Edits to a minibinder against a Caulobacter DUF2169 domain-containing protein

A phenylalanine at the end of a helix marks the binding site on this target, a DUF2169 domain-containing protein from an unclassified Caulobacter. Beside it runs a strand with backbone groups available for pairing. All structures here are models, and computation, not experiment, decides whether an edit strengthens, weakens or maintains binding.

Target sequence: MTQMSYLDFPLGEASLEARAQDPGHPPAFFCSGVGQIAGSEVHKANLFLVRRSGDDPADCGELELRDRAWSGRLLFEPAAFGLLMRAFFAPAETKLSVQFFAHPDGDALKVRQLSFGVTRLT

Starting binder: SRIHRSGDYELEFDLELAEDGIVDIHFKVFKNGEKVGIMVIPVKIKAKTEEEVEKAFEKYREKVFYVADQLIEEGLNDNQ

Predicted complex (target, then binder):
């Protein structure tokens, strides 16, 4: 049974990384999240949240299981990444919720059809 | 800890020595006193001592703050 995967990220605990010596290198978030991925019993993920720079609109990233947590990256369209930047800099606690399909590809999962929402935690 | 102000944001920061001797500037980001998140700007300079870390920061201070200010501005003004 193929189920939609999901993860929740507390954006207030994310780190935003950027380079001073290579300003052309895009910024990225690193955040820990919890959810359900491809029916796995491993519910934790430590992912980079990255602006997509490639030409493949179906490419939403790649996940790999490492020890007891998923690692890898989620790729967001530039406009979507802009919304993450705005949410990150907002003064209220925010939660990023993502949904996607995970397609096996060797030892990894290819992320497809990524959608997301940002919720304030009042 | 030290503070850099960018508009309504206060960036409280430390200098950290990361893997391979890279100097990281870790900003705790506050808007009007409320915590927003963390921002990390690595400087690719091999350092082994606190003195070398400080020298790296002084050399790149203006560029680091410029990048921090630009990220904040991008977060405020992204309209797509």
């Amino acid at each position: 049974m193929t189920q939609m995967s999901y993860l929740d990220f507390p954006l207030g605990e994310a780190s935003l990384e950027a380079r001073a010596q290579d300003p052309g290198h895009p910024p990225a978030f690193f955040c820990s999240g919890v959810g359900q991925i491809a029916g796995s019993e491993v519910h934790k993920a430590n992912l980079f949240l990255v602006r997509r720079s490639g030409d493949d609109p179906a490419d939403c990233g790649e996940l790999e299981l490492r020890d007891r947590a998923w690692s890898g990256r989620l790729l967001f369209e530039p406009a979507a990444f802009g919304l993450l930047m705005r949410a990150f800099f907002a003064p209220a606690e925010t939660k990023l919720s993502v949904q996607f399909f995970a397609h096996p590809d060797g030892d990894a999962l290819k992320v497809r059809q990524l959608s997301f929402g940002v919720t304030r935690l009042t | 800890s030290r503070i850099h102000r960018s508009g309504d944001y206060e960036l409280e920061f430390d200098l950290e020595l990361a893997e391979d001797g890279i100097v990281d500037i870790h900003f705790k980001v506050f808007k009007n006193g409320e915590k927003v998140g963390i921002m990390v700007i690595p400087v690719k300079i091999k350092a082994k001592t606190e003195e070398e870390v400080e020298k790296a920061f002084e050399k790149y201070r203006e560029k680091v703050f410029y990048v921090a200010d630009q990220l904040i501005e991008e977060g405020l003004n992204d309209n797509q």

In the 80-residue starting binder, Ile38 and Val40 of the fourth strand form backbone hydrogen bonds with the target strand at Leu16 and Ala18. The binder's Tyr9, Val36, Met39 and Ile72 surround target Phe89. From the binder's helix, Leu71 rests on target Leu16, Ala18, Pro27 and Met85, while Tyr60 meets target Gln21.

Trial 1. Valine in place of Lys35, in the binder's fourth strand, is expected to hurt. The lysine makes no lasting target contact, yet the variant cannot be placed reliably on the target. The contacts do not explain this, and the starting design remains the current lead.

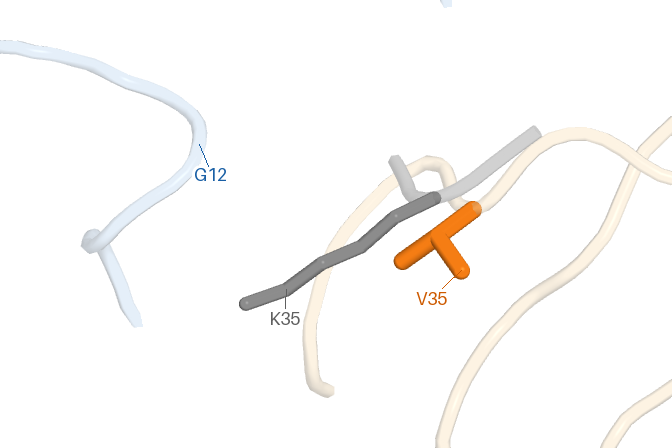
Valine in place of Lys35 near target Gly12, with the old side chain gray, the new one orange and target residues blue. In every panel, a dashed line is a polar contact in that particular model; the discussion ignores those that don't recur across predictions.

Trial 2. Alanine in place of Asp78, in a loop near the binder's C-terminus, is predicted to be beneficial. The aspartate only grazes target Arg86, whereas alanine settles against Gly82 and Arg86. A methyl group probably fits the helix surface beside a glycine better than a carboxylate does. The edit joins the current lead.

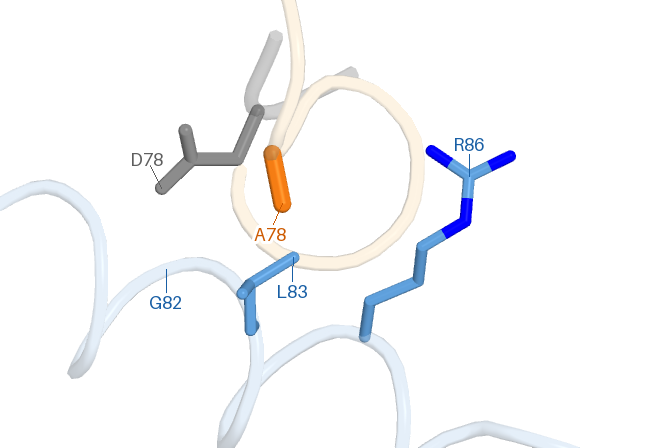
Alanine in place of Asp78, with target Gly82, Leu83 and Arg86.

Trial 3. Isoleucine in place of Val40, in the pairing strand, is predicted to be neutral. The backbone bonds to target Leu16 and Ala18 persist, and the longer side chain reaches Ser15 and Glu17. Elsewhere, binder Val29 leaves target Phe89, and binder Lys44 nears the similarly charged target Arg19. Valine stays.

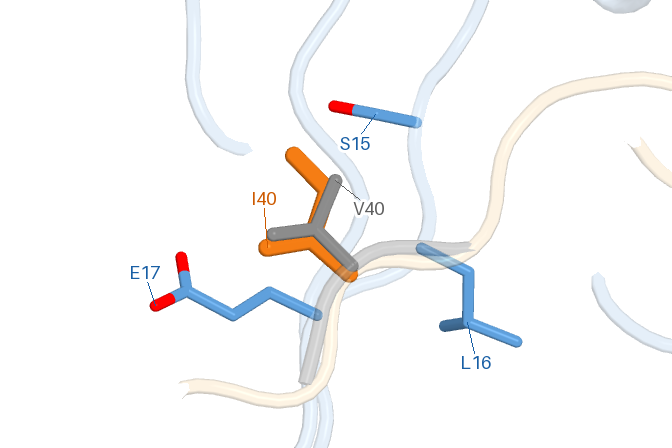
Isoleucine in place of Val40, with target Ser15, Leu16 and Glu17.

Trial 4. With isoleucine in place of Pro42, further along that strand, predicted affinity rises sharply. Proline leans on target Glu17 but has no amide hydrogen to donate. Isoleucine forms backbone hydrogen bonds with target Ala18 and Ala20, and this longer pairing likely accounts for the gain. The edit is kept, although binder Met39 loses contact with target Leu16 and binder Lys44 sits near target Arg19.

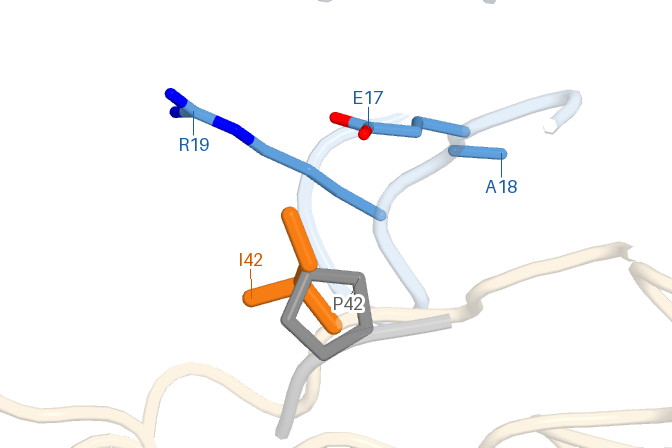
Isoleucine in place of Pro42, with target Glu17, Ala18 and Arg19.

Trial 5. Leucine in place of Tyr9 and phenylalanine in place of Leu71 together give a large predicted loss. No dependable binding arrangement emerges. Leucine lacks the hydroxyl with which Tyr9, on the binder's second strand, bonds to the backbone of target Phe89. Phenylalanine may crowd the patch of target Leu16, Pro27 and Met85 that Leu71 covers. Either edit could be responsible, and neither is kept.

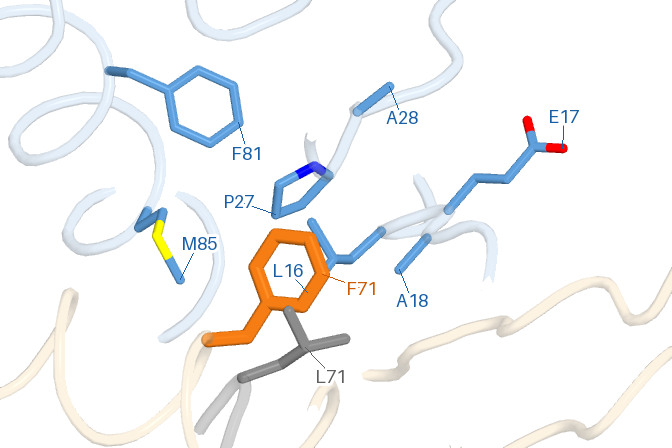
Phenylalanine in place of Leu71, with target residues including Leu16, Pro27 and Met85.

Trial 6. With glutamate in place of Lys44 and serine in place of Ile45, computed binding goes up. At the end of the pairing strand, a salt bridge with target Arg19 replaces a meeting of like charges, and the backbone bond to target Gln21 remains. In the next loop, Ile45 brushes target Gln21, while serine makes no steady contact. Binder Met39 also regains target Leu16. The charge match looks favorable, but the two edits' effects cannot be separated. Both enter the current lead.

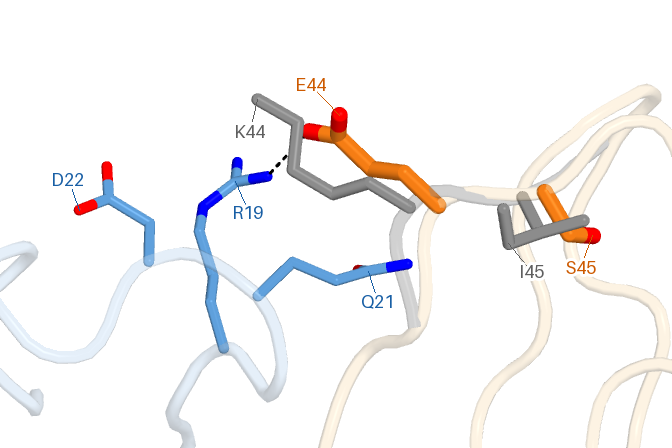
Glutamate in place of Lys44 and serine in place of Ile45, with target Arg19, Gln21 and Asp22.

Trial 7. Glutamate in place of Ile38, early in the pairing strand, is predicted to be strongly deleterious. The backbone bond to target Leu16 survives, but packing against Ser15 disappears, and new contacts from binder Ala78 and Asn79 to target Arg86 do not compensate. The position seems to need nonpolar bulk, and glutamate also favors strands less than isoleucine does. Ile38 is retained.

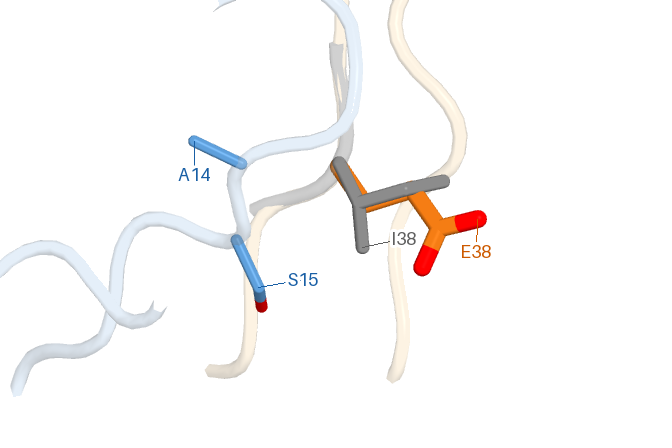
Glutamate in place of Ile38, with target Ala14 and Ser15.

Trial 8. Isoleucine in place of Val40, with lysine in place of Thr49, leaves predicted affinity about the same. Isoleucine again touches target Ser15 and Glu17 with the backbone pairing intact. Neither residue at loop position 49 engages the target. The current lead stands.

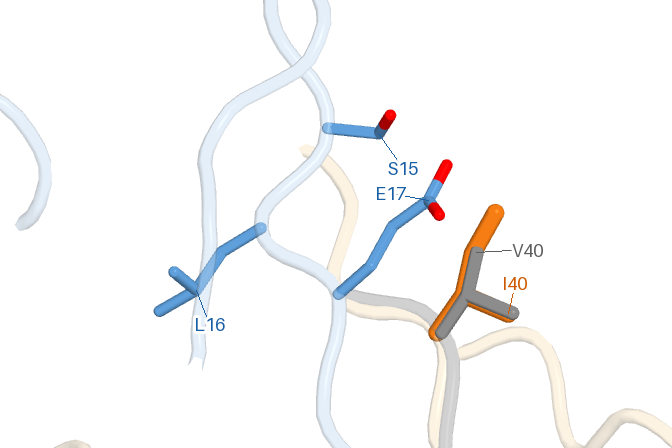
Isoleucine in place of Val40, beside target Ser15, Leu16 and Glu17.

Trial 9. With phenylalanine in place of Tyr60 and isoleucine in place of Leu71, both in the binder's helix, predicted affinity falls steeply. Phenylalanine still lies against target Gln21 but lacks the hydroxyl. Isoleucine keeps target Leu16 and trades Pro27 for Phe89, while binder Met39 loses Leu16. Branching close to the backbone may suit this helix and patch poorly, though neither edit is tested alone. Both are dropped.

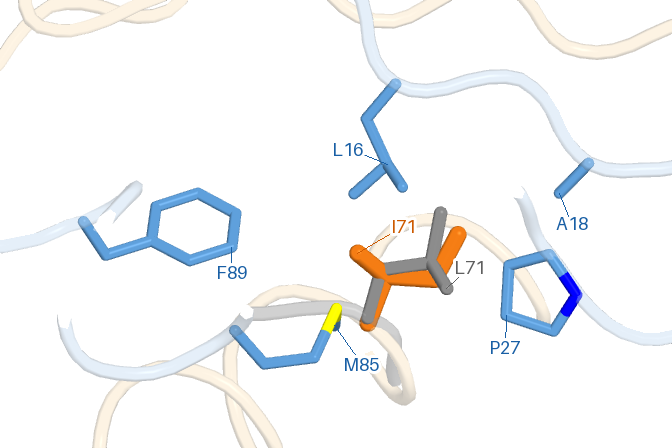
Isoleucine in place of Leu71, with target Leu16, Ala18, Pro27, Met85 and Phe89.

Trial 10. Aspartate in place of Asn32 and lysine in place of Thr49 are predicted to be neutral together. Both loop positions lack steady target contact before and after, so the new charges presumably find no partners there. Neither is adopted.

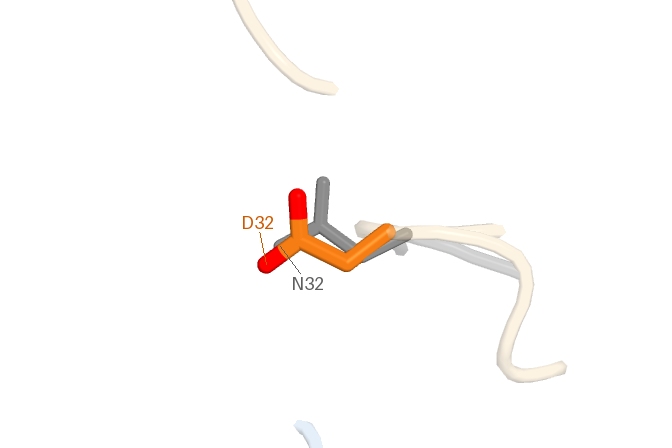
Aspartate in place of Asn32, with no target residue close enough to draw.

Trial 11. Isoleucine in place of Val40, alone on the current lead, leaves computed binding essentially level. It keeps the bonds to target Leu16 and Ala18 and adds contact with Glu17. This position appears to contribute mainly through its backbone, so valine remains.

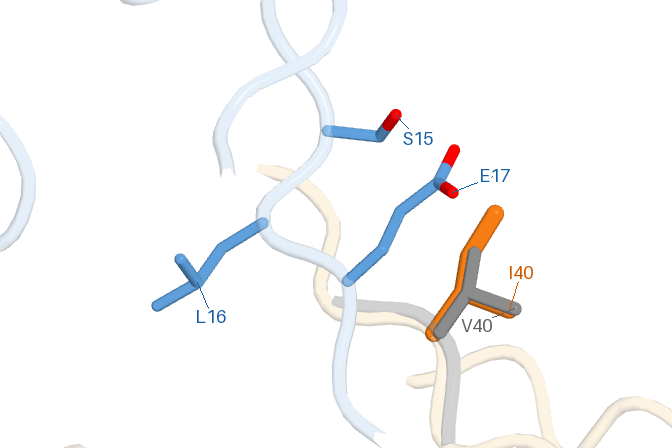
Isoleucine in place of Val40, next to target Ser15, Leu16 and Glu17.

Trial 12. Glutamate in place of Ile38, with valine in place of Tyr60, is expected to hurt considerably. Glutamate again gives up packing on target Ser15, and the short valine hardly reaches target Gln21. Because Glu38 alone brings a large predicted loss, the effect of Val60 is unclear. Both are rejected.

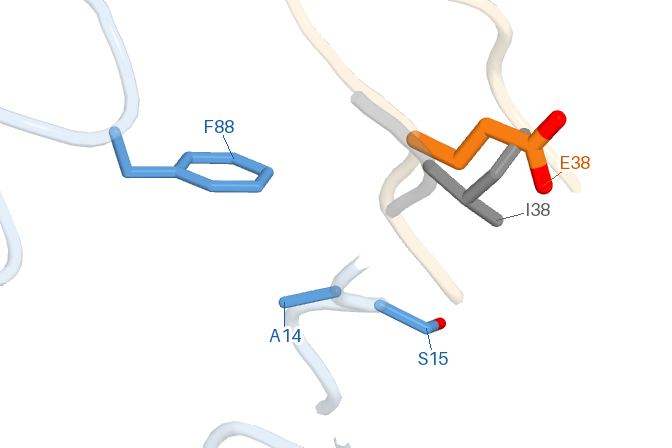
Glutamate in place of Ile38, with target Ala14, Ser15 and Phe88.

Trial 13. With arginine in place of Glu34 and threonine in place of Val36, at the start of the fourth strand, computed binding goes down. Glu34 skims target Pro91 and Val36 rests on it, whereas arginine makes no steady contact and threonine only brushes target Phe88. The binder shifts: its Gly37 and Met39 gain backbone bonds to target Leu16, and its Ile38 meets Phe89, but Tyr9 and Val29 lose their hold on that residue. A more polar side chain at 36 may loosen this corner, though the arginine could also contribute. Neither edit is kept.

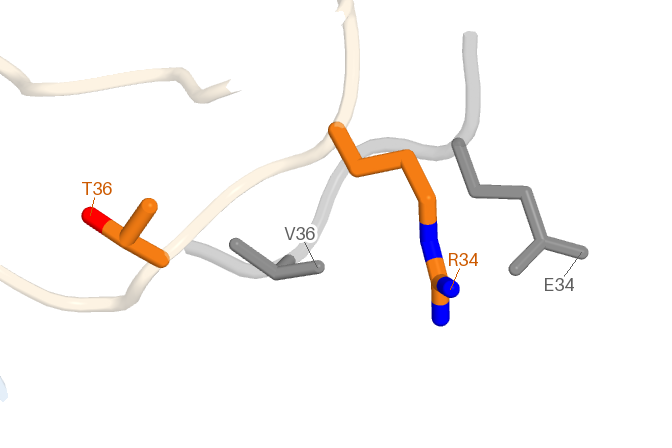
Threonine in place of Val36 and arginine in place of Glu34, with the old binder laid onto the new pose and no target residue close enough to draw.

Trial 14. Isoleucine in place of Val40, with arginine in place of Gln70, brings no clear predicted gain or loss. Isoleucine adds its contacts with target Ser15 and Glu17, while helix position 70 stays out of the interface. The current lead is unchanged.

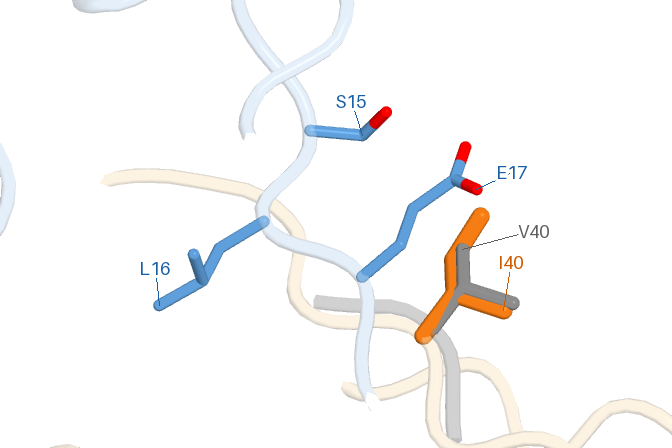
Isoleucine in place of Val40, alongside target Ser15, Leu16 and Glu17.

Trial 15. Arginine in place of Glu44 is predicted to be neutral. The salt bridge with target Arg19 gives way to neighboring positive charges, while the backbone bond to Gln21 holds. Charge here therefore seems to matter little, and the salt bridge is a doubtful explanation for trial 6. Glutamate stays.

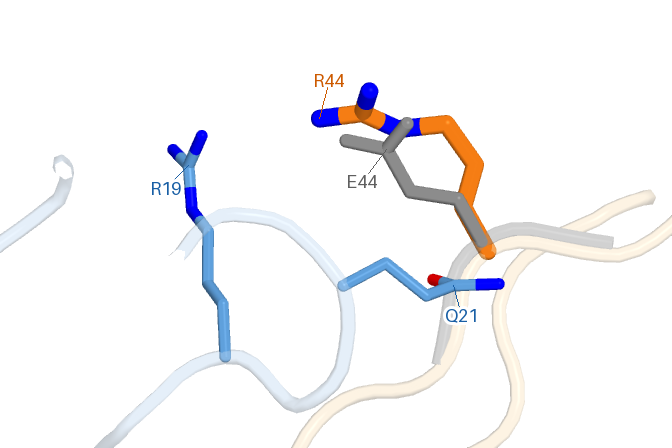
Arginine in place of Glu44, with target Arg19 and Gln21.

Trial 16. Methionine in place of Glu34, in the fourth strand, leaves predicted affinity much as it is. Both side chains only skim target Pro91, and the loss of a backbone bond from binder Ala78 to target Arg86 has no evident cost. Position 34 apparently does not need its negative charge. The edit is not adopted.

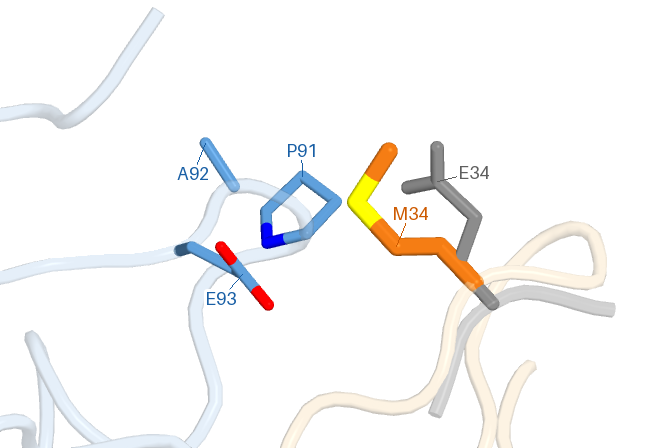
Methionine in place of Glu34, with target Pro91, Ala92 and Glu93.

The best design is the current lead from trial 6, carrying Ile42, Glu44, Ser45 and Ala78. Its interface is modelled with confidence, and its predicted binding is far stronger than that of the starting binder.

Final binder: SRIHRSGDYELEFDLELAEDGIVDIHFKVFKNGEKVGIMVIIVESKAKTEEEVEKAFEKYREKVFYVADQLIEEGLNANQ

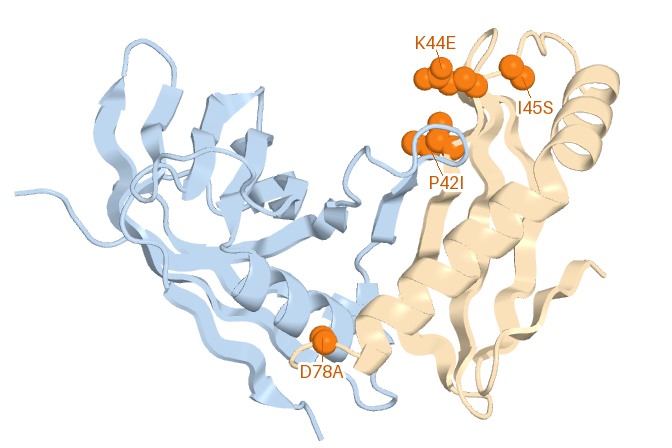
The final complex, with the target pale blue, the binder pale orange and side chains that differ from the start as orange spheres.

The predictions favor a binder strand that pairs with target Leu16, Ala18 and Ala20 through positions 38, 40 and 42. Position 38 does better with nonpolar isoleucine than with glutamate, 40 accepts valine or isoleucine, and 42 benefits from a residue able to donate a backbone hydrogen bond, which argues against proline. Position 44 bonds to target Gln21 through its backbone and tolerates either charge. At 78, a small nonpolar side chain is favored against target Gly82.

The predictions also favor keeping the binder's Tyr9 on target Phe89, Val36 on Pro91, Tyr60 on Gln21, and Leu71 on Leu16 and Pro27, although that evidence comes only from paired edits. Valine at 35 is best avoided, and added charges at 32, 49 and 70 offer no predicted benefit.